# Editing an antibody Fv against YtxJ

The target is the bacillithiol system redox-active protein YtxJ from Acidobacteriota.

Target sequence: MKAQFKEFYEVEKLEELFKASHNKPVVFFKHSMTCPISKNVLREIAEVDSEIWLMVVQDARKVSNAFAEKTGIKHESPQTVVIKDGKPIYNASHYDATASDVESVISEFEAVK

Starting Fv, numbered sequentially along each chain: VH: EVQLVESGGGLIQPGGSLRLSCAASGLTSDDYYDSWVRQAPGKGLEWVSVIYNSGRTGYADSVKGRFTISRDNSKNTLYLQMNSLRAEDTAVYYCARTDDDAESWGQGTLVTVSS VL: DIQMTQSPSSLSASVGDRVTITCQASQDIFAGRNWYQQKPGKAPKLLIYDDTRLHTGVPSRFSGSGSGTDFTFTISSLQPEDIATYYCQQGNVEHITFGQGTRLEIK

The predicted pose of the binder on its target:
């Protein structure tokens, strides 16, 4: 496991992370404890060498809802979203997300900046 | 709150076919998965099939190749097509819906496979 | 296939007793385990998901624990309305298995 998962629960932290996205890409993962697909994709995403900001839906419902409202991205679990400059630059649900794709997106936008 | 109602059960001869329906109503999230679970008379629970929001499906080995799960989102209805029925398929069939908040079950429909 | 073995198959206990049911999986698939209650003539009801998490509205006398292939369901103080059959359940995306069930009766 290469990822550093960081759980968060508050909308204030979400706003802080979106502001931080102007410096470098910020990776978010929505996880559901009732979804078998979410557990498998979490293990896949754990191979990304990055901080990953984790919203466990059952524990962090308010911030998960705020994320959907703020981005306009329909809530799904699992869901992987990379934010840069306050905007989604990668969005994949379920098995569409791979560690390789997420790493490629991070590298592309870090190299430009 | 989601309410689930199964229908389509009945008496059928071995080798026959039957389609079960599960109609969903009430408030539901947009992100869920649906399952069929059966229970033979006097026996325990046996998972039959699952369908995820992505369209991905799974089947128990005992029904693979004979049963097909599907969903019509415009009618909010889950289906189980059962072909080549055998006596051991006799059971009460439940549908269930699982989302981030809850898991809801129907009350079941009886399928009897007998000569 | 994953096999799930519950112990005991049936159990008789008095109101107020601590009741423990165990479940053993034939292999660890690194998935959380669920516990279900089923009363006669009714559909099953999810009590515990992901090993330890209580479903909404489930009384705190119910609890779950365990790791690997061995996990446990406990009723801390048995109540008359807890008469039911209890099932453990484990599965990954395309392979879901229930235990054979434990029938609980009041003495």
């Amino acid at each position: 496991m290469k990822a550093q998962f960081k759980e968060f629960y508050e909308v204030e932290k979400l706003e802080e992370l979106f502001k931080a996205s102007h410096n470098k890409p910020v990776v978010f993962f929505k996880h559901s404890m009732t979804c078998p697909i979410s557990k498998n994709v979490l293990r896949e995403i754990a191979e990304v060498d990055s901080e990953i900001w984790l919203m466990v839906v059952q524990d962090a419902r308010k911030v998960s809802n705020a994320f959907a409202e703020k981005t306009g991205i329909k809530h799904e679990s699992p869901q992987t979203v990379v934010i840069k400059d306050g905007k989604p630059i990668y969005n994949a649900s379920h098995y569409d997300a791979t560690a390789s794709d997420v790493e490629s997106v991070i590298s592309e936008f870090e190299a430009v900046k | 709150e989601v309410q689930l109602v199964e229908s389509g059960g009945g008496l059928i001869q071995p080798g026959g076919s039957l389609r079960l329906s599960c109609a969903a109503s009430g408030l539901t999230s947009d992100d869920y998965y649906d399952s069929w679970v059966r229970q033979a008379p006097g026996k325990g629970l046996e998972w039959v099939s699952v369908i995820y929001n992505s369209g991905r499906t799974g089947y128990a080995d005992s029904v693979k190749g004979r049963f097909t799960i599907s969903r019509d989102n415009s009618k909010n209805t889950l289906y189980l097509q059962m072909n080549s029925l055998r006596a051991e398929d006799t059971a009460v069939y439940y549908c269930a819906r699982t989302d981030d908040d809850a898991e809801s079950w129907g009350q079941g429909t009886l399928v009897t496979v007998s000569s | 296939d994953i096999q799930m073995t519950q112990s005991p198959s049936s159990l008789s206990a008095s109101v107020g007793d601590r009741v423990t049911i165990t479940c053993q999986a034939s292999q660890d698939i690194f998935a959380g385990r669920n516990w279900y209650q089923q009363k006669p003539g009714k559909a099953p009801k999810l009590l515990i998901y992901d090993d330890t998490r209580l479903h909404t509205g489930v009384p705190s006398r119910f609890s779950g624990s365990g790791s690997g292939t061995d996990f446990t369901f406990t009723i801390s103080s048995l109540q008359p309305e807890d008469i039911a059959t209890y099932y453990c359940q484990q599965g990954n995306v395309e392979h879901i298995t229930f235990g054979q069930g434990t029938r609980l009766e009041i003495k």

All structures and binding effects here are computed rather than measured, and may be mistaken.

## Round 1

What happens when two tyrosines lose their hydroxyls through heavy-chain Y33->F + Y52->F?

Prediction: The variant is a poorer predicted binder, so the starting design remains the current lead. Heavy-chain Y33 hydrogen-bonds to the backbone of target T34 and rests on P36, while heavy-chain Y52 meets target I37. Phenylalanine cannot make that hydrogen bond, which may explain the loss, but the variant has no reliable pose and neither edit is tested alone.

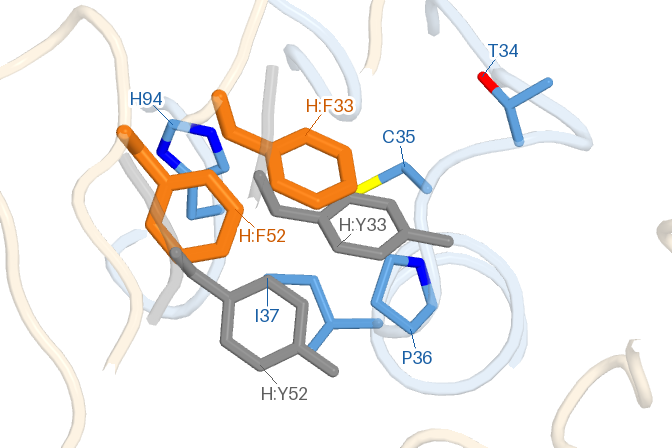
Heavy-chain Y33->F + Y52->F near target T34, P36 and I37, with old side chains gray, new ones orange and target residues blue. Throughout, dashed lines are the polar contacts of just the one model drawn; a bond that most other predictions lack is treated as absent in the text.

## Round 2

Can lysine stand in for arginine in light-chain R53->K?

Prediction: Predicted affinity is lower. In CDR-L2, the arginine lies against target M33 and forms a salt bridge with D59. Lysine's contacts are uncertain, but it keeps the charge, suggesting that arginine's reach or flat guanidinium group matters too.

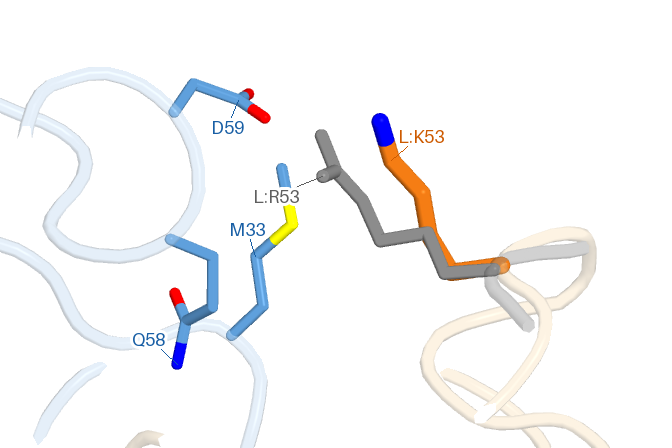
Light-chain R53->K beside target M33, Q58 and D59.

## Round 3

What follows from heavy-chain S54->D + light-chain N92->P?

Prediction: The pair is predicted to be neutral and is not kept. Heavy-chain S54 has no stable contact, and aspartate only grazes target I37, H94 and Y95. Proline gives up the asparagine's faint touch on target P36, while light-chain F30 settles against target R43. These peripheral changes seem to matter little overall.

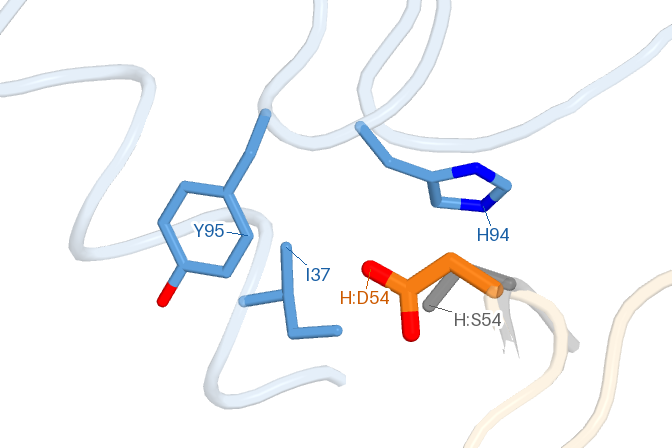
Heavy-chain S54->D near target I37, H94 and Y95.

## Round 4

How does the design respond to heavy-chain D100->H + light-chain R53->S?

Prediction: It becomes a far poorer predicted binder. In CDR-H3, D100 hydrogen-bonds to target S32, H75 and S77, touches V57 and makes a backbone hydrogen bond to Q58. No dependable pose emerges, but histidine may disrupt that network, and serine cannot replace arginine's salt bridge to target D59.

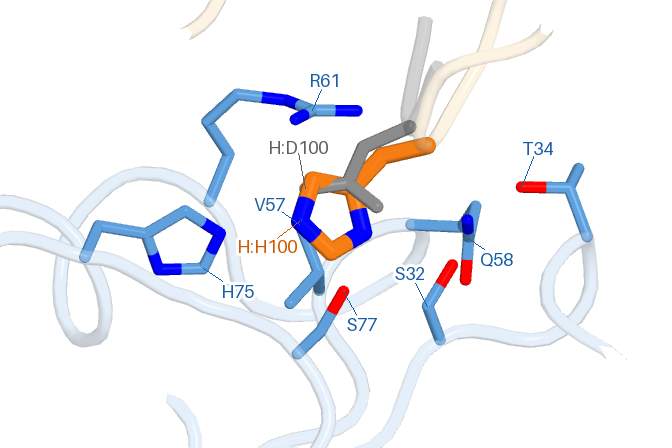
Heavy-chain D100->H, laid onto the earlier design's pose, among target S32, H75 and S77.

## Round 5

What about removing two negative charges with heavy-chain D100->F + light-chain D50->S?

Prediction: This is predicted to be deleterious. Light-chain D50 contacts target M33 and pairs with K39. Serine lacks the charge for that pairing, and phenylalanine's ring cannot make the hydrogen bonds of heavy-chain D100. Either loss could be responsible, and the new arrangement is unresolved.

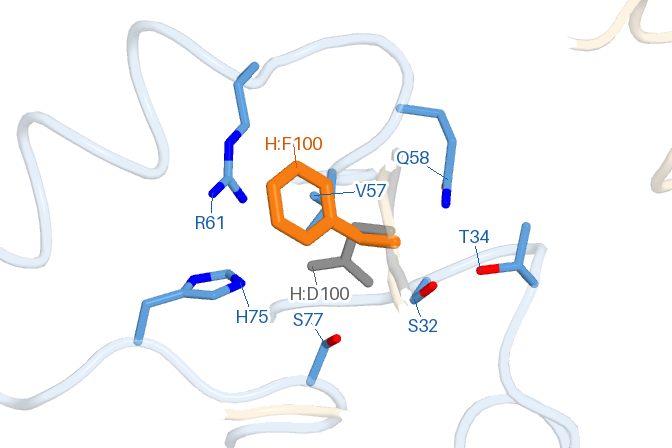
Heavy-chain D100->F among target S32, V57, H75 and S77.

## Round 6

What does heavy-chain D31->H do in CDR-H1?

Prediction: Predicted affinity is essentially unchanged, and aspartate stays. It leans on target E76 and hydrogen-bonds to the backbone and side chain of S77. Histidine keeps those bonds and leans on S77 instead, while light-chain F30 gains contact with target R43. Hydrogen bonding may matter more than charge here.

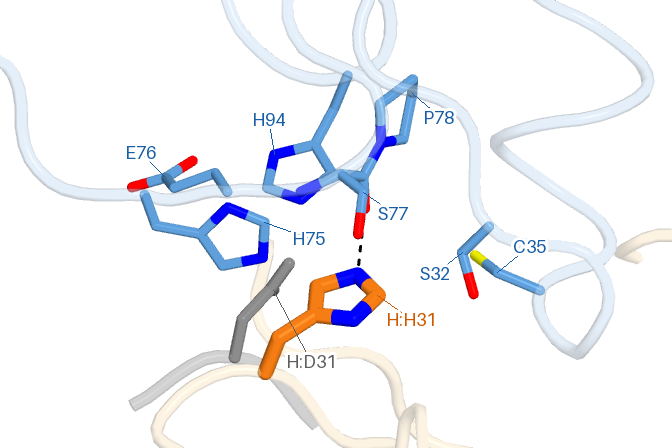
Heavy-chain D31->H beside target E76, S77 and H94.

## Round 7

Suppose a branched side chain replaces a ring: how does heavy-chain Y52->V fare?

Prediction: The result is a poorer predicted binder. The CDR-H2 tyrosine sits against target I37. Valine is hydrophobic but may be too short to cover that surface, although its placement is uncertain.

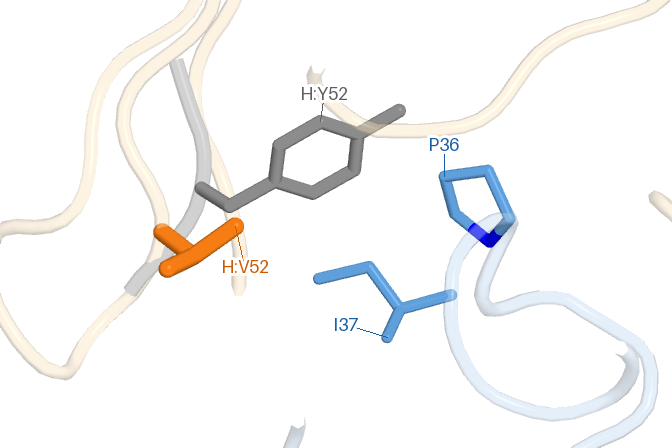
Heavy-chain Y52->V beside target P36 and I37.

## Round 8

What is the effect of light-chain H95->T in CDR-L3?

Prediction: The edit is predicted to be neutral and is not carried forward. Neither histidine nor threonine holds a lasting contact with the target, which probably explains the indifference.

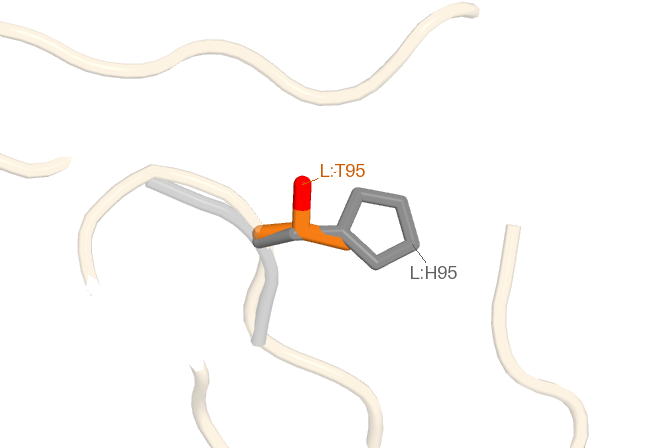
Light-chain H95->T, with no target residue close enough to draw.

## Round 9

What comes of introducing two leucines, heavy-chain S54->L + light-chain F30->L?

Prediction: Predicted affinity is much lower. The serine has no persistent contact and the phenylalanine only brushes target R43. The variant cannot be placed reliably, and these sparse contacts do not explain so large a drop.

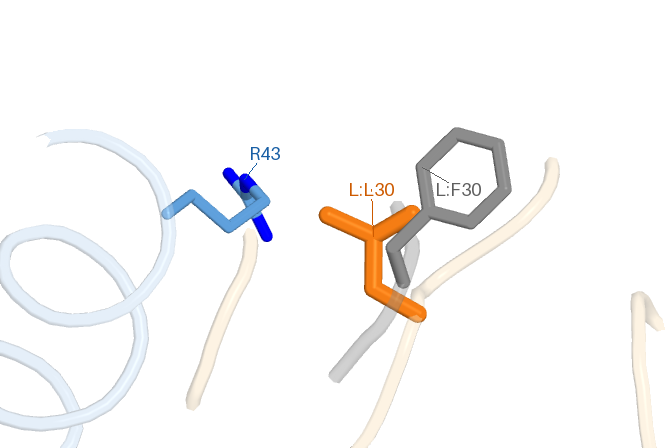
Light-chain F30->L, laid onto the earlier design's pose, near target R43.

## Round 10

How does a charge reversal in CDR-H3, heavy-chain D99->R, play out?

Prediction: It is predicted to be deleterious. The aspartate's contact is a backbone hydrogen bond to target T34, which arginine could in principle keep. With no trustworthy new pose, an effect on loop shape or local charge is only a guess.

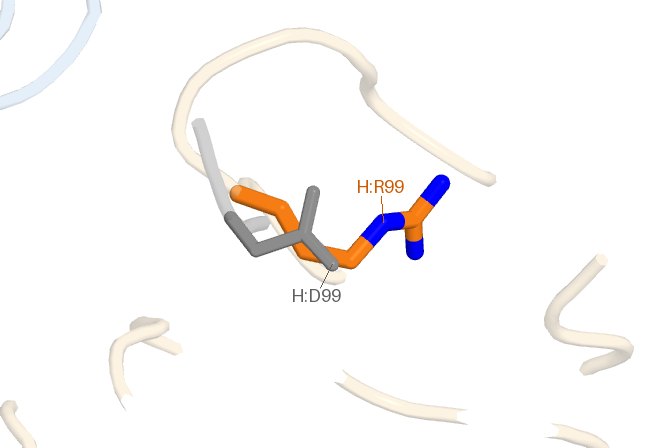
Heavy-chain D99->R, with no target residue close enough to draw.

## Round 11

What does one extra carbon do in light-chain V93->I?

Prediction: It gives a poorer predicted binder. The CDR-L3 valine nestles against P36 and I37 on a target helix. Isoleucine's position is unresolved, but its added bulk may crowd an already close fit.

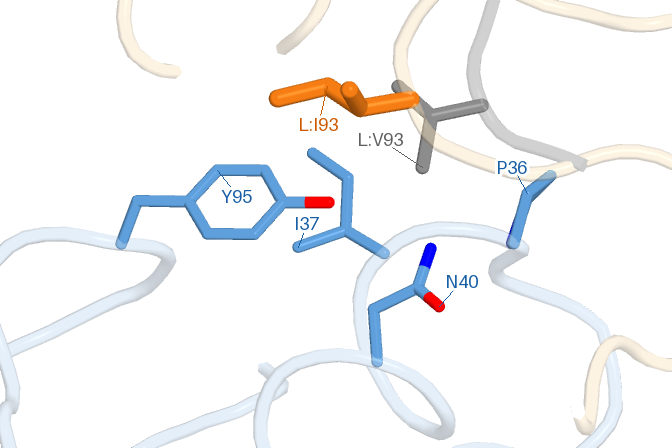
Light-chain V93->I near target P36, I37 and N40.

## Round 12

How does a small polar residue fare in heavy-chain Y52->S?

Prediction: Predicted affinity is far lower. Serine offers little to replace the ring against target I37, and no clear pose emerges. Taken with valine's milder loss, this suggests that side-chain size and nonpolar surface both count.

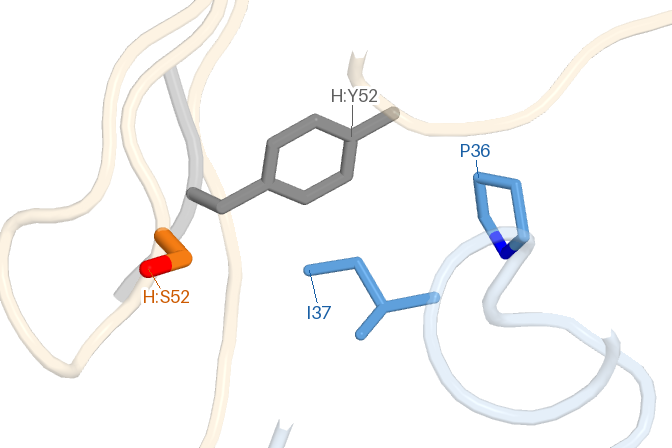
Heavy-chain Y52->S beside target P36 and I37.

## Round 13

What should we expect from heavy-chain D31->H + D100->V?

Prediction: The pair is predicted to be strongly deleterious. Since D31->H alone is neutral, suspicion falls on valine, or on the combination. The new contacts are unknown, but valine's side chain cannot hydrogen-bond to target S32, H75 or S77.

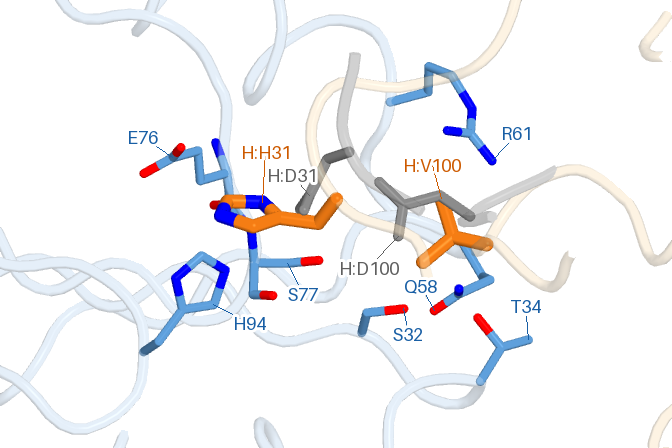
Heavy-chain D31->H + D100->V, laid onto the earlier design's pose, near target S32, E76 and S77.

## Round 14

Where does heavy-chain D100->E + light-chain N92->D take the design?

Prediction: The variant is a better predicted binder and becomes the current lead, carrying both edits. Glutamate keeps the hydrogen bonds to target Q58, H75 and S77 and the contact with V57. It loses the bond to S32 but lies against H75 and adds a salt bridge to R61, plausibly through its longer reach.

Light-chain D92 trades a faint touch on target P36 for a hydrogen bond to N40. Elsewhere, light-chain F30 gains packing against target R43, while heavy-chain D31 loses its contact with target E76 and its bond to the S77 side chain. Neither edit can be credited alone.

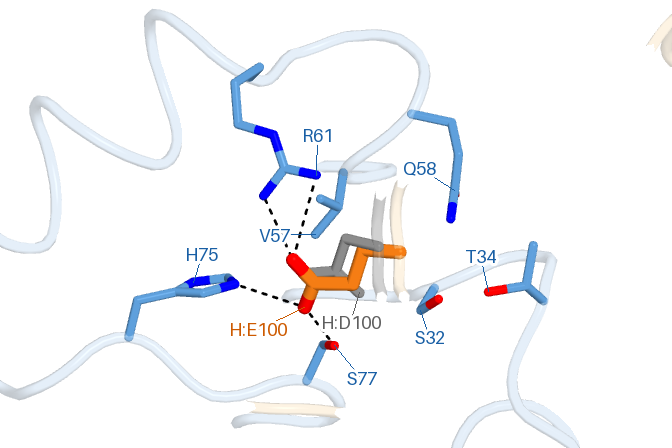
Heavy-chain D100->E among target Q58, R61, H75 and S77.

## Round 15

What if CDR-L1 gains opposite charges through light-chain F30->R + G32->D?

Prediction: Predicted affinity is much lower than the current lead's. There, light-chain F30 rests on target R43 and makes a backbone hydrogen bond to it, while the glycine skims target K39. Arginine might repel R43, and replacing glycine might strain the loop, but there is no reliable pose to check either idea.

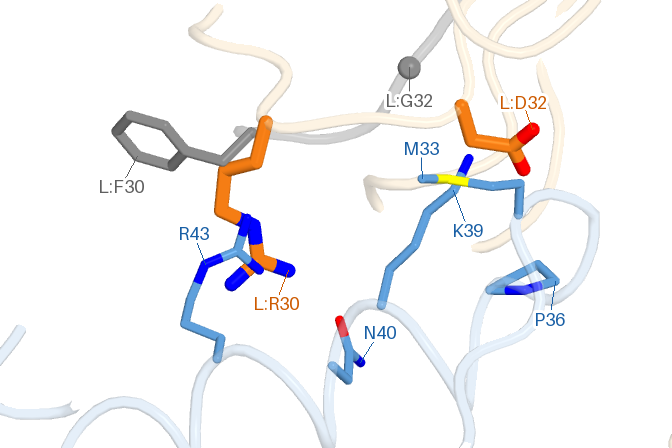
Light-chain F30->R + G32->D, laid onto the earlier design's pose, near target K39, N40 and R43.

## Round 16

How does light-chain R53->Y + G91->E compare with the current lead?

Prediction: It is a far poorer predicted binder. Tyrosine cannot keep the salt bridge to target D59. Light-chain G91 has no regular target contact, but glutamate may need room that CDR-L3 lacks. The variant's geometry remains uncertain.

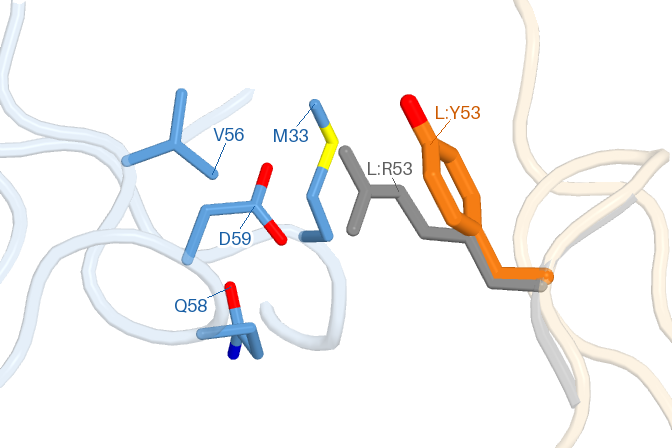
Light-chain R53->Y, laid onto the earlier design's pose, near target M33 and D59.

## Round 17

What happens when CDR-H2 loses a positive charge through heavy-chain R56->L?

Prediction: The edit is predicted to be beneficial and joins the current lead. Arginine lies against target Y95, whereas leucine hardly reaches it. Light-chain F30 also loses its packing and backbone hydrogen bond with target R43, so the contacts do not explain the gain.

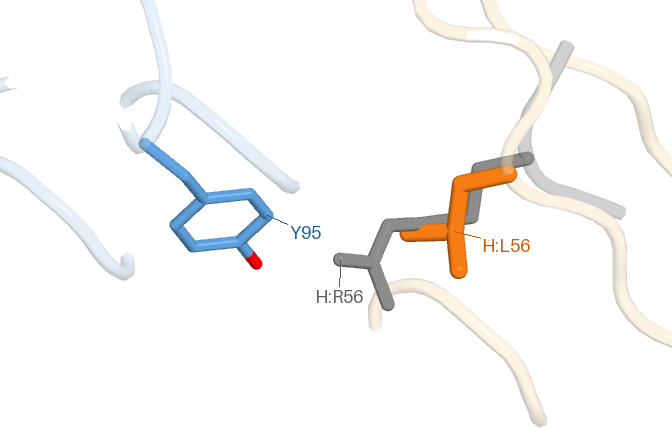
Heavy-chain R56->L beside target Y95.

## Round 18

What results from combining light-chain G32->D + R53->Y?

Prediction: Predicted affinity is lower, and the current lead stands. Aspartate turns glycine's glancing contact with target K39 into packing and a salt bridge. Tyrosine still meets target M33 but forfeits the bridge to D59. The new charge pair apparently does not repay the cost of replacing the arginine, the glycine or both.

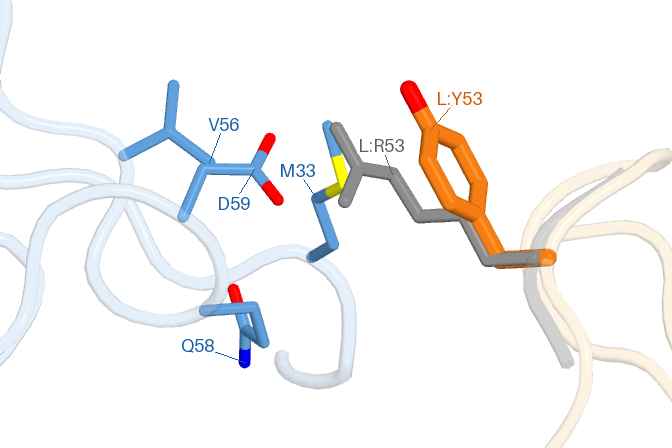
Light-chain R53->Y beside target M33, Q58 and D59.

## What the predictions favor

The best design is the one from round 17, carrying heavy-chain R56->L + D100->E + light-chain N92->D. It is a far better predicted binder than the start, with an interface modelled at moderate confidence.

Final Fv: VH: EVQLVESGGGLIQPGGSLRLSCAASGLTSDDYYDSWVRQAPGKGLEWVSVIYNSGLTGYADSVKGRFTISRDNSKNTLYLQMNSLRAEDTAVYYCARTDEDAESWGQGTLVTVSS VL: DIQMTQSPSSLSASVGDRVTITCQASQDIFAGRNWYQQKPGKAPKLLIYDDTRLHTGVPSRFSGSGSGTDFTFTISSLQPEDIATYYCQQGDVEHITFGQGTRLEIK

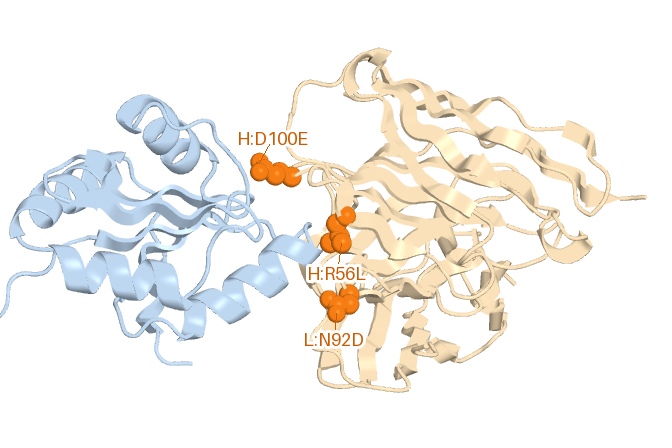
The whole final complex, with the target pale blue, the binder pale orange and side chains that differ from the start as orange spheres.

The predictions favor an acidic side chain at heavy-chain 100, where glutamate reaches target R61, H75 and S77, and arginine at light-chain 53, facing target M33 and D59. Further charge pairs join heavy-chain D30 to target K74, heavy-chain D101 to target R61, and light-chain D50 to target K39.

Around target P36 and I37, they favor the tyrosines at heavy-chain 33 and 52 and a compact valine at light-chain 93, while light-chain Y49 covers target M33, T34 and Q58. Leucine is preferred to arginine at heavy-chain 56, for unclear reasons. Light-chain D92 is supported only alongside heavy-chain E100, and its bond to target N40 is not among the final contacts.

The changes to avoid, on these predictions, are shrinking heavy-chain Y52, reversing the charge of heavy-chain D99, enlarging light-chain V93 and replacing light-chain R53, even with lysine. Paired edits also argue, less directly, against removing the acid at heavy-chain 100 or replacing light-chain F30.